Changes to a minibinder against a ribosomal protein acetyltransferase

The target was [Ribosomal protein S5]-alanine N-acetyltransferase from Betaproteobacteria.

Target sequence: MAHLRALSGLPELSTARLSLRLARPAMADAMARFLADNWTGHLDRWSPPAGPGWFEPAFWRARLERSEFEWRSGTAARFVVQPLGPESGEVIGSINLTNVVRGPFQACHLGYQIARSHEGQGLMHEALDALVAFAFREMRLHRIMANYVPTNARSAKLLDRLGFVREGLAKDYLFIDGAWRDHVLTAKTFAAFEQDWLDVPGR

Starting minibinder: MIKLENMTYDEFYEKIKKLYTTEEEKRRFDRIVERYGEDLYRIAKYIIKKLGNLTDKDFKLAFEGFLVFSEYEDDF

Folding the sequences together gives this model.
């Protein structure tokens, strides 16, 4: 089981091989490097187009300030994936829990990326197994949605193994790799969600 | 260097606009202004508070990095 530790008030988890840390400004250089090294021919196949500054540390210094703010305001939780070691280490992936909506919804979206050199080693499964549990038990969410381009066989297999269930197909969902791409819609729900975690009025 | 102490929004707007020089950059700036309006000044003050003095290039990069156009930018 992953070990949760909240240094400086920001969550981080440890698994057998990984440190999963909420993204913070100190990681800006490592984040920019991760994207620059992995974008062309790998991440760009499955991601919307990179904007100006996507590979620049100054862009990421401010983006990661915003990521920390999103955590504190409860609207997103954006993690970097690192090998076990110090916070200053290499970034080899990211896992983002976004669009957190409470009330009768209690759900979020999940997105993730991994470096080309670290594919095929079970690392993203190890990471997501920990962070999905964190989203359900610590963030007290009932439902996590994850969508993928139909030809993304790695994501299809990964989400299936993690217990996500297909709910549909969204036509022309996102502009990716030169075209509007359909996405398979999947979700996972948390049967042990406690009703007194709800923040709906008039219970 | 962008310094915002005691600057009005109009003074801020004119100073930031000058950082966007090509036609593509100007179109991007227009979209930023349309989306964020007067919040841009508050955002710029926050960036300078957190990151300190920046070159014009780095400020423009940081400014755009803090602004989020879509939550899908880094999703699959």
């Amino acid at each position: 089981m992953a070990h949760l530790r909240a240094l400086s008030g920001l969550p981080e988890l440890s698994t057998a091989r990984l440190s999963l840390r909420l993204a913070r400004p100190a990681m800006a250089d490592a984040m920019a490097r991760f994207l620059a090294d992995n974008w062309t021919g790998h991440l760009d196949r499955w991601s919307p187009p990179a904007g100006p500054g996507w590979f620049e540390p100054a862009f990421w210094r401010a983006r990661l300030e915003r990521s920390e703010f999103e955590w504190r305001s409860g609207t997103a939780a954006r993690f970097v994936v690192q090998p076990l070691g110090p916070e200053s280490g290499e970034v080899i992936g990211s896992i983002n829990l976004t669009n957190v909506v409470r009330g009768p919804f209690q759900a979020c979206h999940l997105g993730y990326q991994i470096a080309r050199s670290h594919e095929g080693q079970g690392l993203m499964h190890e990471a997501l197994d920990a962070l999905v549990a964190f989203a359900f038990r610590e963030m007290r969410l009932h439902r996590i949605m994850a969508n993928y381009v139909p030809t993304n066989a790695r994501s299809a297999k990964l989400l299936d193994r993690l217990g996500f269930v297909r709910e549909g197909l969204a036509k022309d969902y996102l502009f990716i790799d030169g075209a509007w791409r359909d996405h398979v819609l999947t979700a996972k729900t948390f049967a042990a969600f406690e009703q007194d975690w709800l923040d709906v009025p008039g219970r | 260097m962008i310094k915002l102490e005691n600057m009005t929004y109009d003074e801020f707007y004119e100073k930031i606009k000058k950082l966007y020089t090509t036609e593509e950059e100007k179109r991007r700036f227009d979209r930023i202004v349309e989306r964020y309006g007067e919040d841009l000044y508050r955002i710029a003050k926050y960036i300078i508070k957190k990151l300190g003095n920046l070159t014009d290039k780095d400020f423009k990069l940081a400014f755009e990095g803090f602004l989020v156009f879509s939550e899908y930018e880094d999703d699959f």

Nothing was measured experimentally; all structures and binding effects are computational predictions.

1. A62F changed an alanine in binder helix 4 that grazed target Ala58, Phe59 and Ala62. Predicted affinity fell sharply, and the starting sequence remained the working design. The mutant could not be placed reliably, probably because a phenyl ring needed more room than the facing helix allowed.

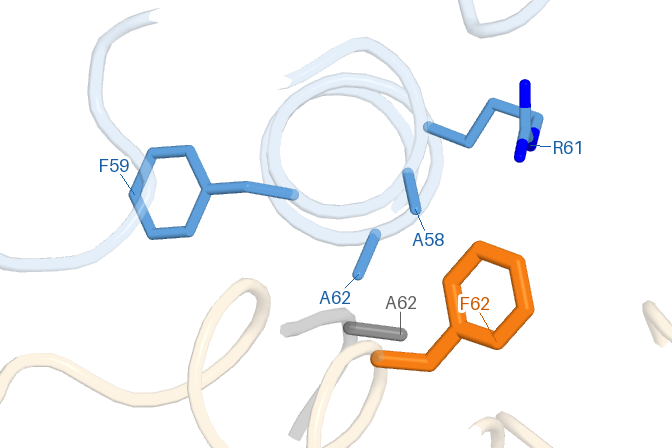
A62F beside target Ala58, Phe59, Arg61 and Ala62, with the old side chain gray, the new one orange and the target blue. Here and below, any dashes link polar atoms that lie close in one sampled model; the text follows the consensus of the predictions, so the two can differ.

2. D10E/F69P changed residues in binder helices 1 and 4, neither in steady contact with the target. Introducing the pair gave no real shift in predicted binding, and it was not kept. Pro69 settled against target Arg63 to no evident benefit, while Glu10 found no partner.

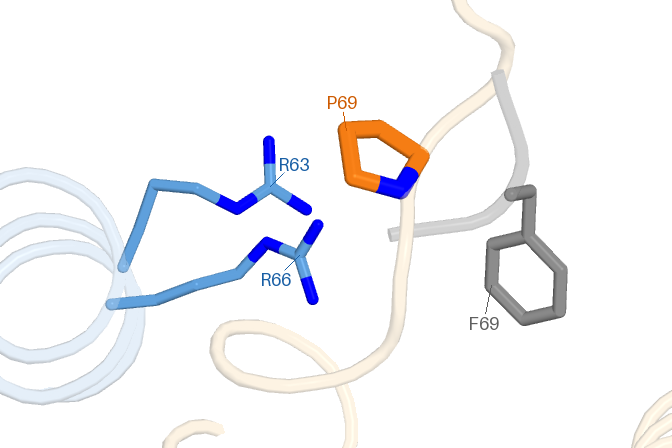
F69P with target Arg63 and Arg66.

3. F66Y/V68A/F69P/S70D fell within binder helix 4. Phe66 had rested on target Ala62 and Arg66, its backbone hydrogen-bonding to the latter; Val68 had touched Arg66, and Phe69 and Ser70 had no steady partners. The computed affinity exceeded that of the working design, which this mutant replaced.

Tyr66 preserved the old ring's contacts. The Ala68 backbone hydrogen-bonded to target Arg63 and Arg66, and the Pro69 backbone to Arg63, while binder Leu61 left target Phe59. Asp70 formed salt bridges with target Arg63, Arg66 and Arg78, despite the like charge of target Glu70 nearby. A carboxylate among arginines plausibly helped, but no change was tested alone.

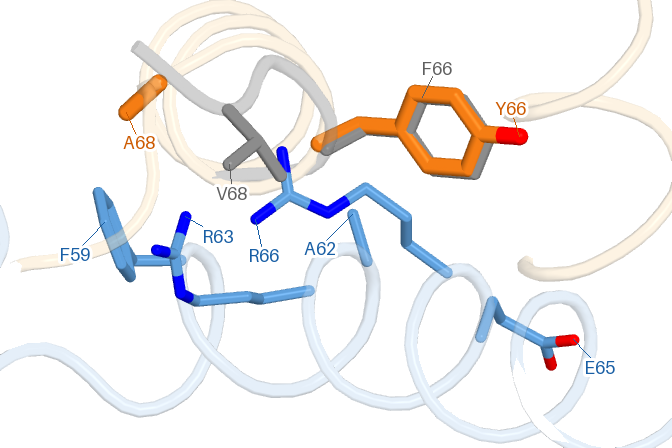
F66Y and V68A with target Phe59, Ala62, Arg63, Glu65 and Arg66.

4. E71L changed a glutamate in binder helix 4 that only brushed target Pro48. Predicted affinity rose, and the change was carried forward. Leu71 made no steady contact, but the pose shifted: binder Leu61 regained target Phe59, and Pro69 lay against target Arg63 and Arg66. The backbones of binder Gly65 and Ala68 gave up hydrogen bonds to those arginines. The benefit was probably indirect, through better seating of the helix.

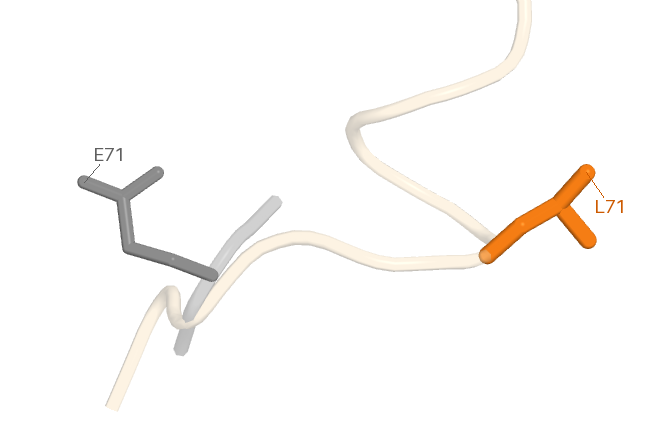
E71L, with the old binder laid onto the new pose and no target residue close enough to draw.

5. E64V/Y66W/P69F/F76L changed binder helix 4 and the tail beyond it. Glu64 had skimmed target Pro52 and Phe59, Tyr66 had rested on Ala62 and Arg66, Pro69 on Arg63 and Arg66, and Phe76 on Tyr173. The result was a large decline in predicted binding, and the mutant was dropped.

Val64 met target Phe59 and Trp66 exchanged target Ala62 for Glu65, but Phe69 had no steady partner and Leu76 hardly reached target His109 and Leu174. Binder Ala68 also lost target Phe59, and Asp70 its salt bridge to target Arg66. A weaker grip on the arginines may have contributed.

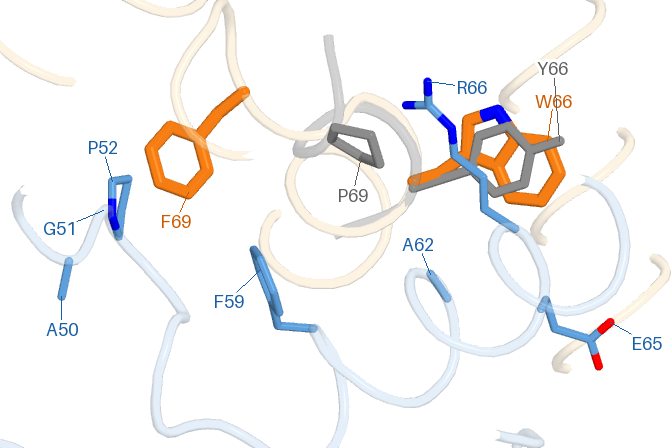
Y66W and P69F with target Pro52, Phe59, Ala62, Glu65 and Arg66.

6. A44G/D74Y changed a binder helix 3 alanine without steady target contact and a tail aspartate lying against target Pro48 and Leu174. The modelled affinity roughly equalled that of the working design, which stayed. Tyr74 kept both partners and Gly44 gained none. Binder Asp75 lost a backbone hydrogen bond to target Thr98, and Phe76 left target Tyr173.

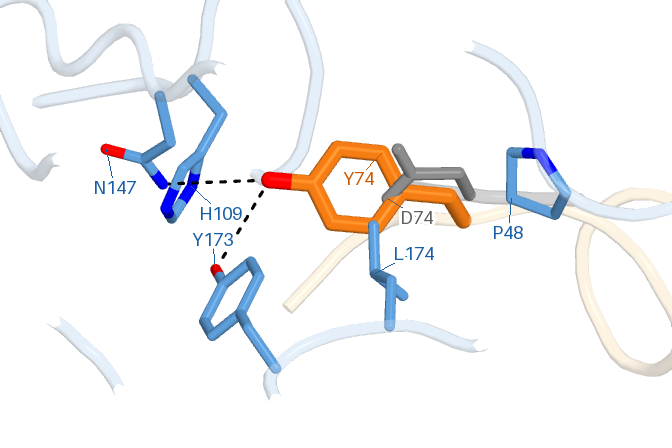
D74Y with target Pro48, His109, Asn147, Tyr173 and Leu174.

7. L51Y/E64R/Y66F/F76M included binder Leu51, in helix 3, which had lain across target Arg61, Ala62 and Glu65. Glu64, Tyr66 and Phe76 started as in mutant 5. Predicted affinity dropped steeply, and nothing was kept.

In a shifted pose, Tyr51 and Arg64 hydrogen-bonded to the backbones of target Arg61 and Pro52, respectively, and binder Tyr46 engaged target Glu65. However, Phe66 lost its backbone hydrogen bond to target Arg66, Met76 made only glancing contacts, and Ala68 and Pro69 came off their partners. The new bonds apparently could not compensate.

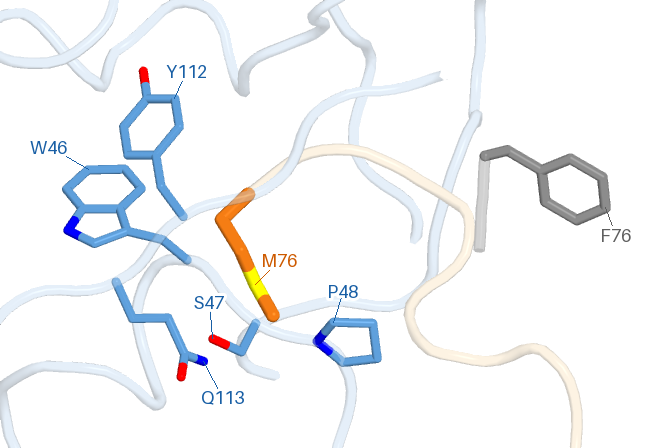
F76M with target Trp46, Ser47, Pro48, Tyr112 and Gln113, the old binder laid onto the new pose.

8. G65E/L67W/D70W/F76H changed binder Gly65, which grazed target Phe59, Ala62 and Arg63; Leu67, which brushed Arg66; Asp70, salt-bridged to Arg66; and Phe76, on Tyr173. These brought a severe decline in predicted binding and were discarded. No dependable binding geometry emerged. Crowding at the glycine and removal of the carboxylate were both plausible causes.

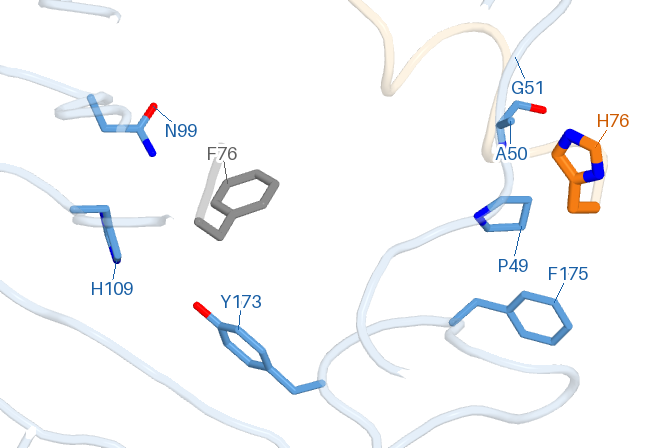
F76H with target Pro49, Asn99, His109, Tyr173 and Phe175, the mutant laid onto the earlier design's pose.

9. D56E/D74Y lengthened a binder helix 4 acid with no steady partner and replaced the aspartate against target Pro48 and Leu174. The computed affinity surpassed that of the working design, and both changes were carried forward.

Tyr74 touched only target Leu174, a reasonable hydrophobic partner for a ring, and Glu56 made no steady contact. Binder Asp75 and Phe76 lost the same contacts as in mutant 6. That mutant also carried D74Y, and the contacts did not explain the different outcomes.

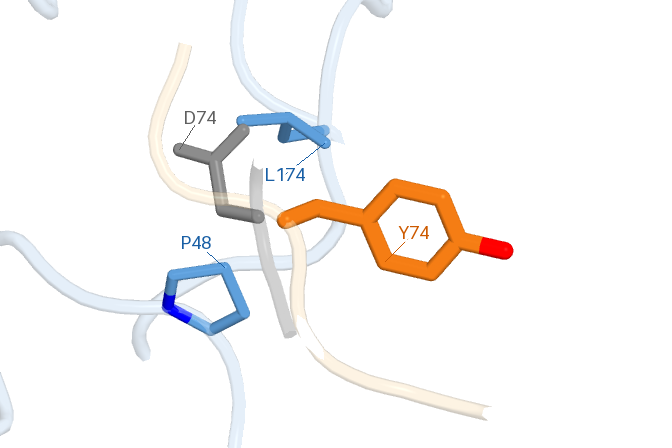
D74Y with target Pro48 and Leu174.

10. E24K/E64V changed binder Glu24, in helix 2 without steady target contact, and Glu64, at the edge of target Pro52 and Phe59. Predicted affinity went down, and the pair was not kept. Val64 pressed on target Phe59 and the pose shifted. Binder Gly65 and Ala68 regained backbone hydrogen bonds to target Arg63, but Leu61 and Pro69 lost the packing gained with E71L, perhaps a poor exchange.

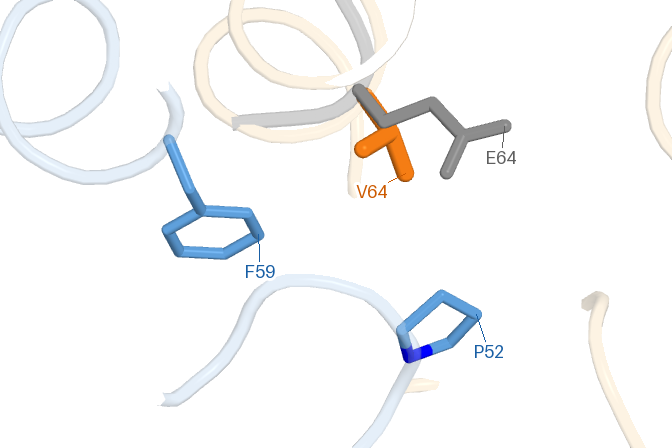
E64V with target Pro52 and Phe59.

11. R42F changed an arginine in binder helix 3 that had no steady target contact. It produced essentially no shift in predicted binding and was not retained. The ring found no partner either, so it presumably had little to offer.

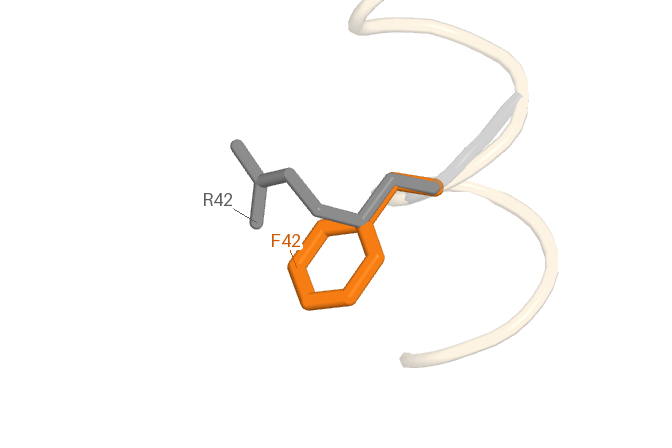
R42F, with no target residue close enough to draw.

12. E64V alone replaced the binder glutamate skimming target Pro52 and Phe59. The modelled affinity trailed the working design's by a wide margin, so Glu64 stayed. Val64 again met target Phe59, and Tyr66 reached target Glu65, but Asp70 lost its salt bridge to target Arg66 and Glu73 its packing against target Arg63. Although it made little direct contact, Glu64 may have supplied useful negative charge near this arginine-rich surface.

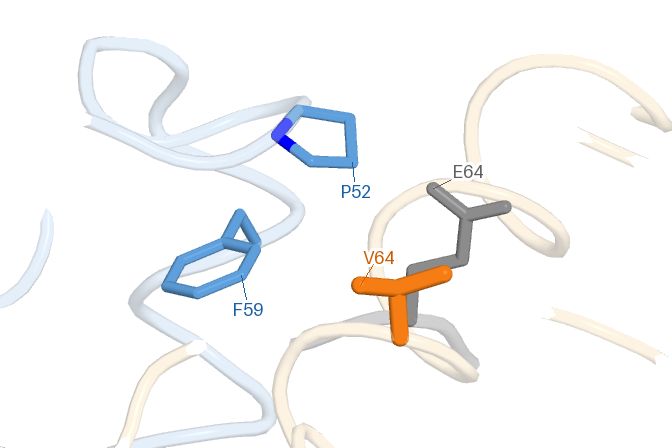
E64V beside target Pro52 and Phe59.

13. D30E/Y41L changed residues in binder helices 2 and 3, neither with a steady target partner. Predicted affinity stayed about the same, and the working design stood. Both replacements likewise remained out of steady contact.

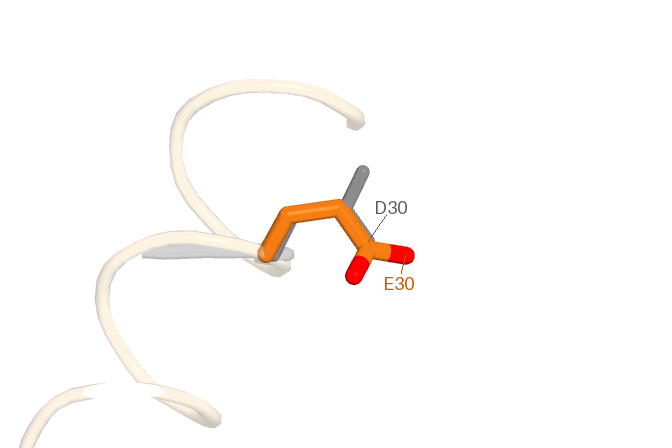
D30E, with no target residue close enough to draw.

14. E34D/E64V changed binder Glu34, in helix 2 without steady target contact, and Glu64, bordering target Pro52 and Phe59. The pair caused a large decline in predicted binding and was dropped. Val64 lay on target Phe59 and Gly65 hydrogen-bonded to target Arg63, but binder Pro69 and Glu73 lost their arginine packing. Given mutant 12, the valine was probably responsible.

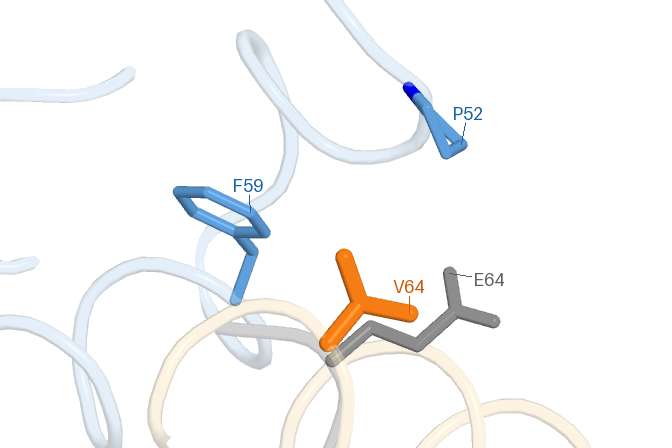
E64V next to target Pro52 and Phe59.

15. K50L/E64N/L67E/F76Y changed binder Lys50, in helix 3 against target Glu65; Glu64 and Leu67, with their light contacts; and Phe76, by then on target Asn99 and His109. The computed affinity fell far short of the working design's, and nothing was kept. The model gave no trustworthy placement. Losing Glu64 may have contributed, but the four effects could not be separated.

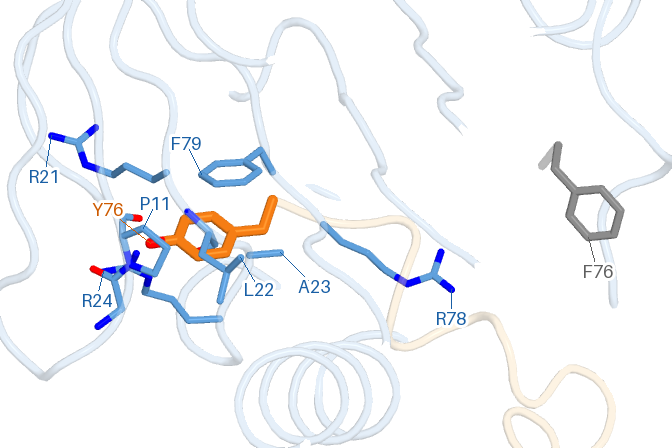
F76Y with target Arg21, Arg24, Arg78 and Phe79, the mutant laid onto the earlier design's pose.

The best design was mutant 9, carrying D56E/F66Y/V68A/F69P/S70D/E71L/D74Y. It was predicted to bind far better than the start, with a confidently modelled interface.

Final sequence: MIKLENMTYDEFYEKIKKLYTTEEEKRRFDRIVERYGEDLYRIAKYIIKKLGNLTEKDFKLAFEGYLAPDLYEYDF

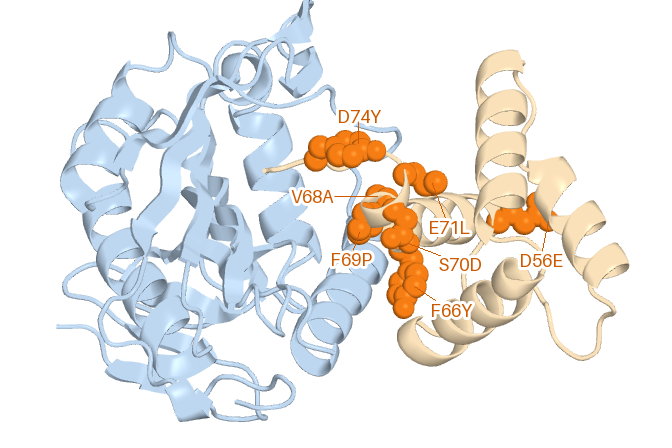
The final complex, with the target pale blue, the binder pale orange and side chains that differ from the start as orange spheres.

Against this target, the predictions favored hydrophobic packing along the helix bearing its Phe59 and Arg66, with acids to meet its arginines. Binder Leu51 covered target Arg61 and Ala62, Leu61 and Ala68 met Phe59, Tyr66 lay on Ala62 and Arg66, and Pro69 fitted against Arg63 and Arg66. Binder Asp70, Glu73 and Asp75 paired with target Arg66, Arg63 and Arg78, respectively. In the binder's tail, the rings of Tyr72, Tyr74 and Phe76 rested on target Pro52, Leu174 and His109. Most of these positions were never tested singly.

The predictions also favored a small residue at binder position 62, glutamate at 64 and leucine over glutamate at 71. The clearest things to avoid were a bulky ring at 62 and valine at 64, despite its added hydrophobic contact. Every mutant that replaced Phe76 was also predicted to bind far worse, though each carried other changes.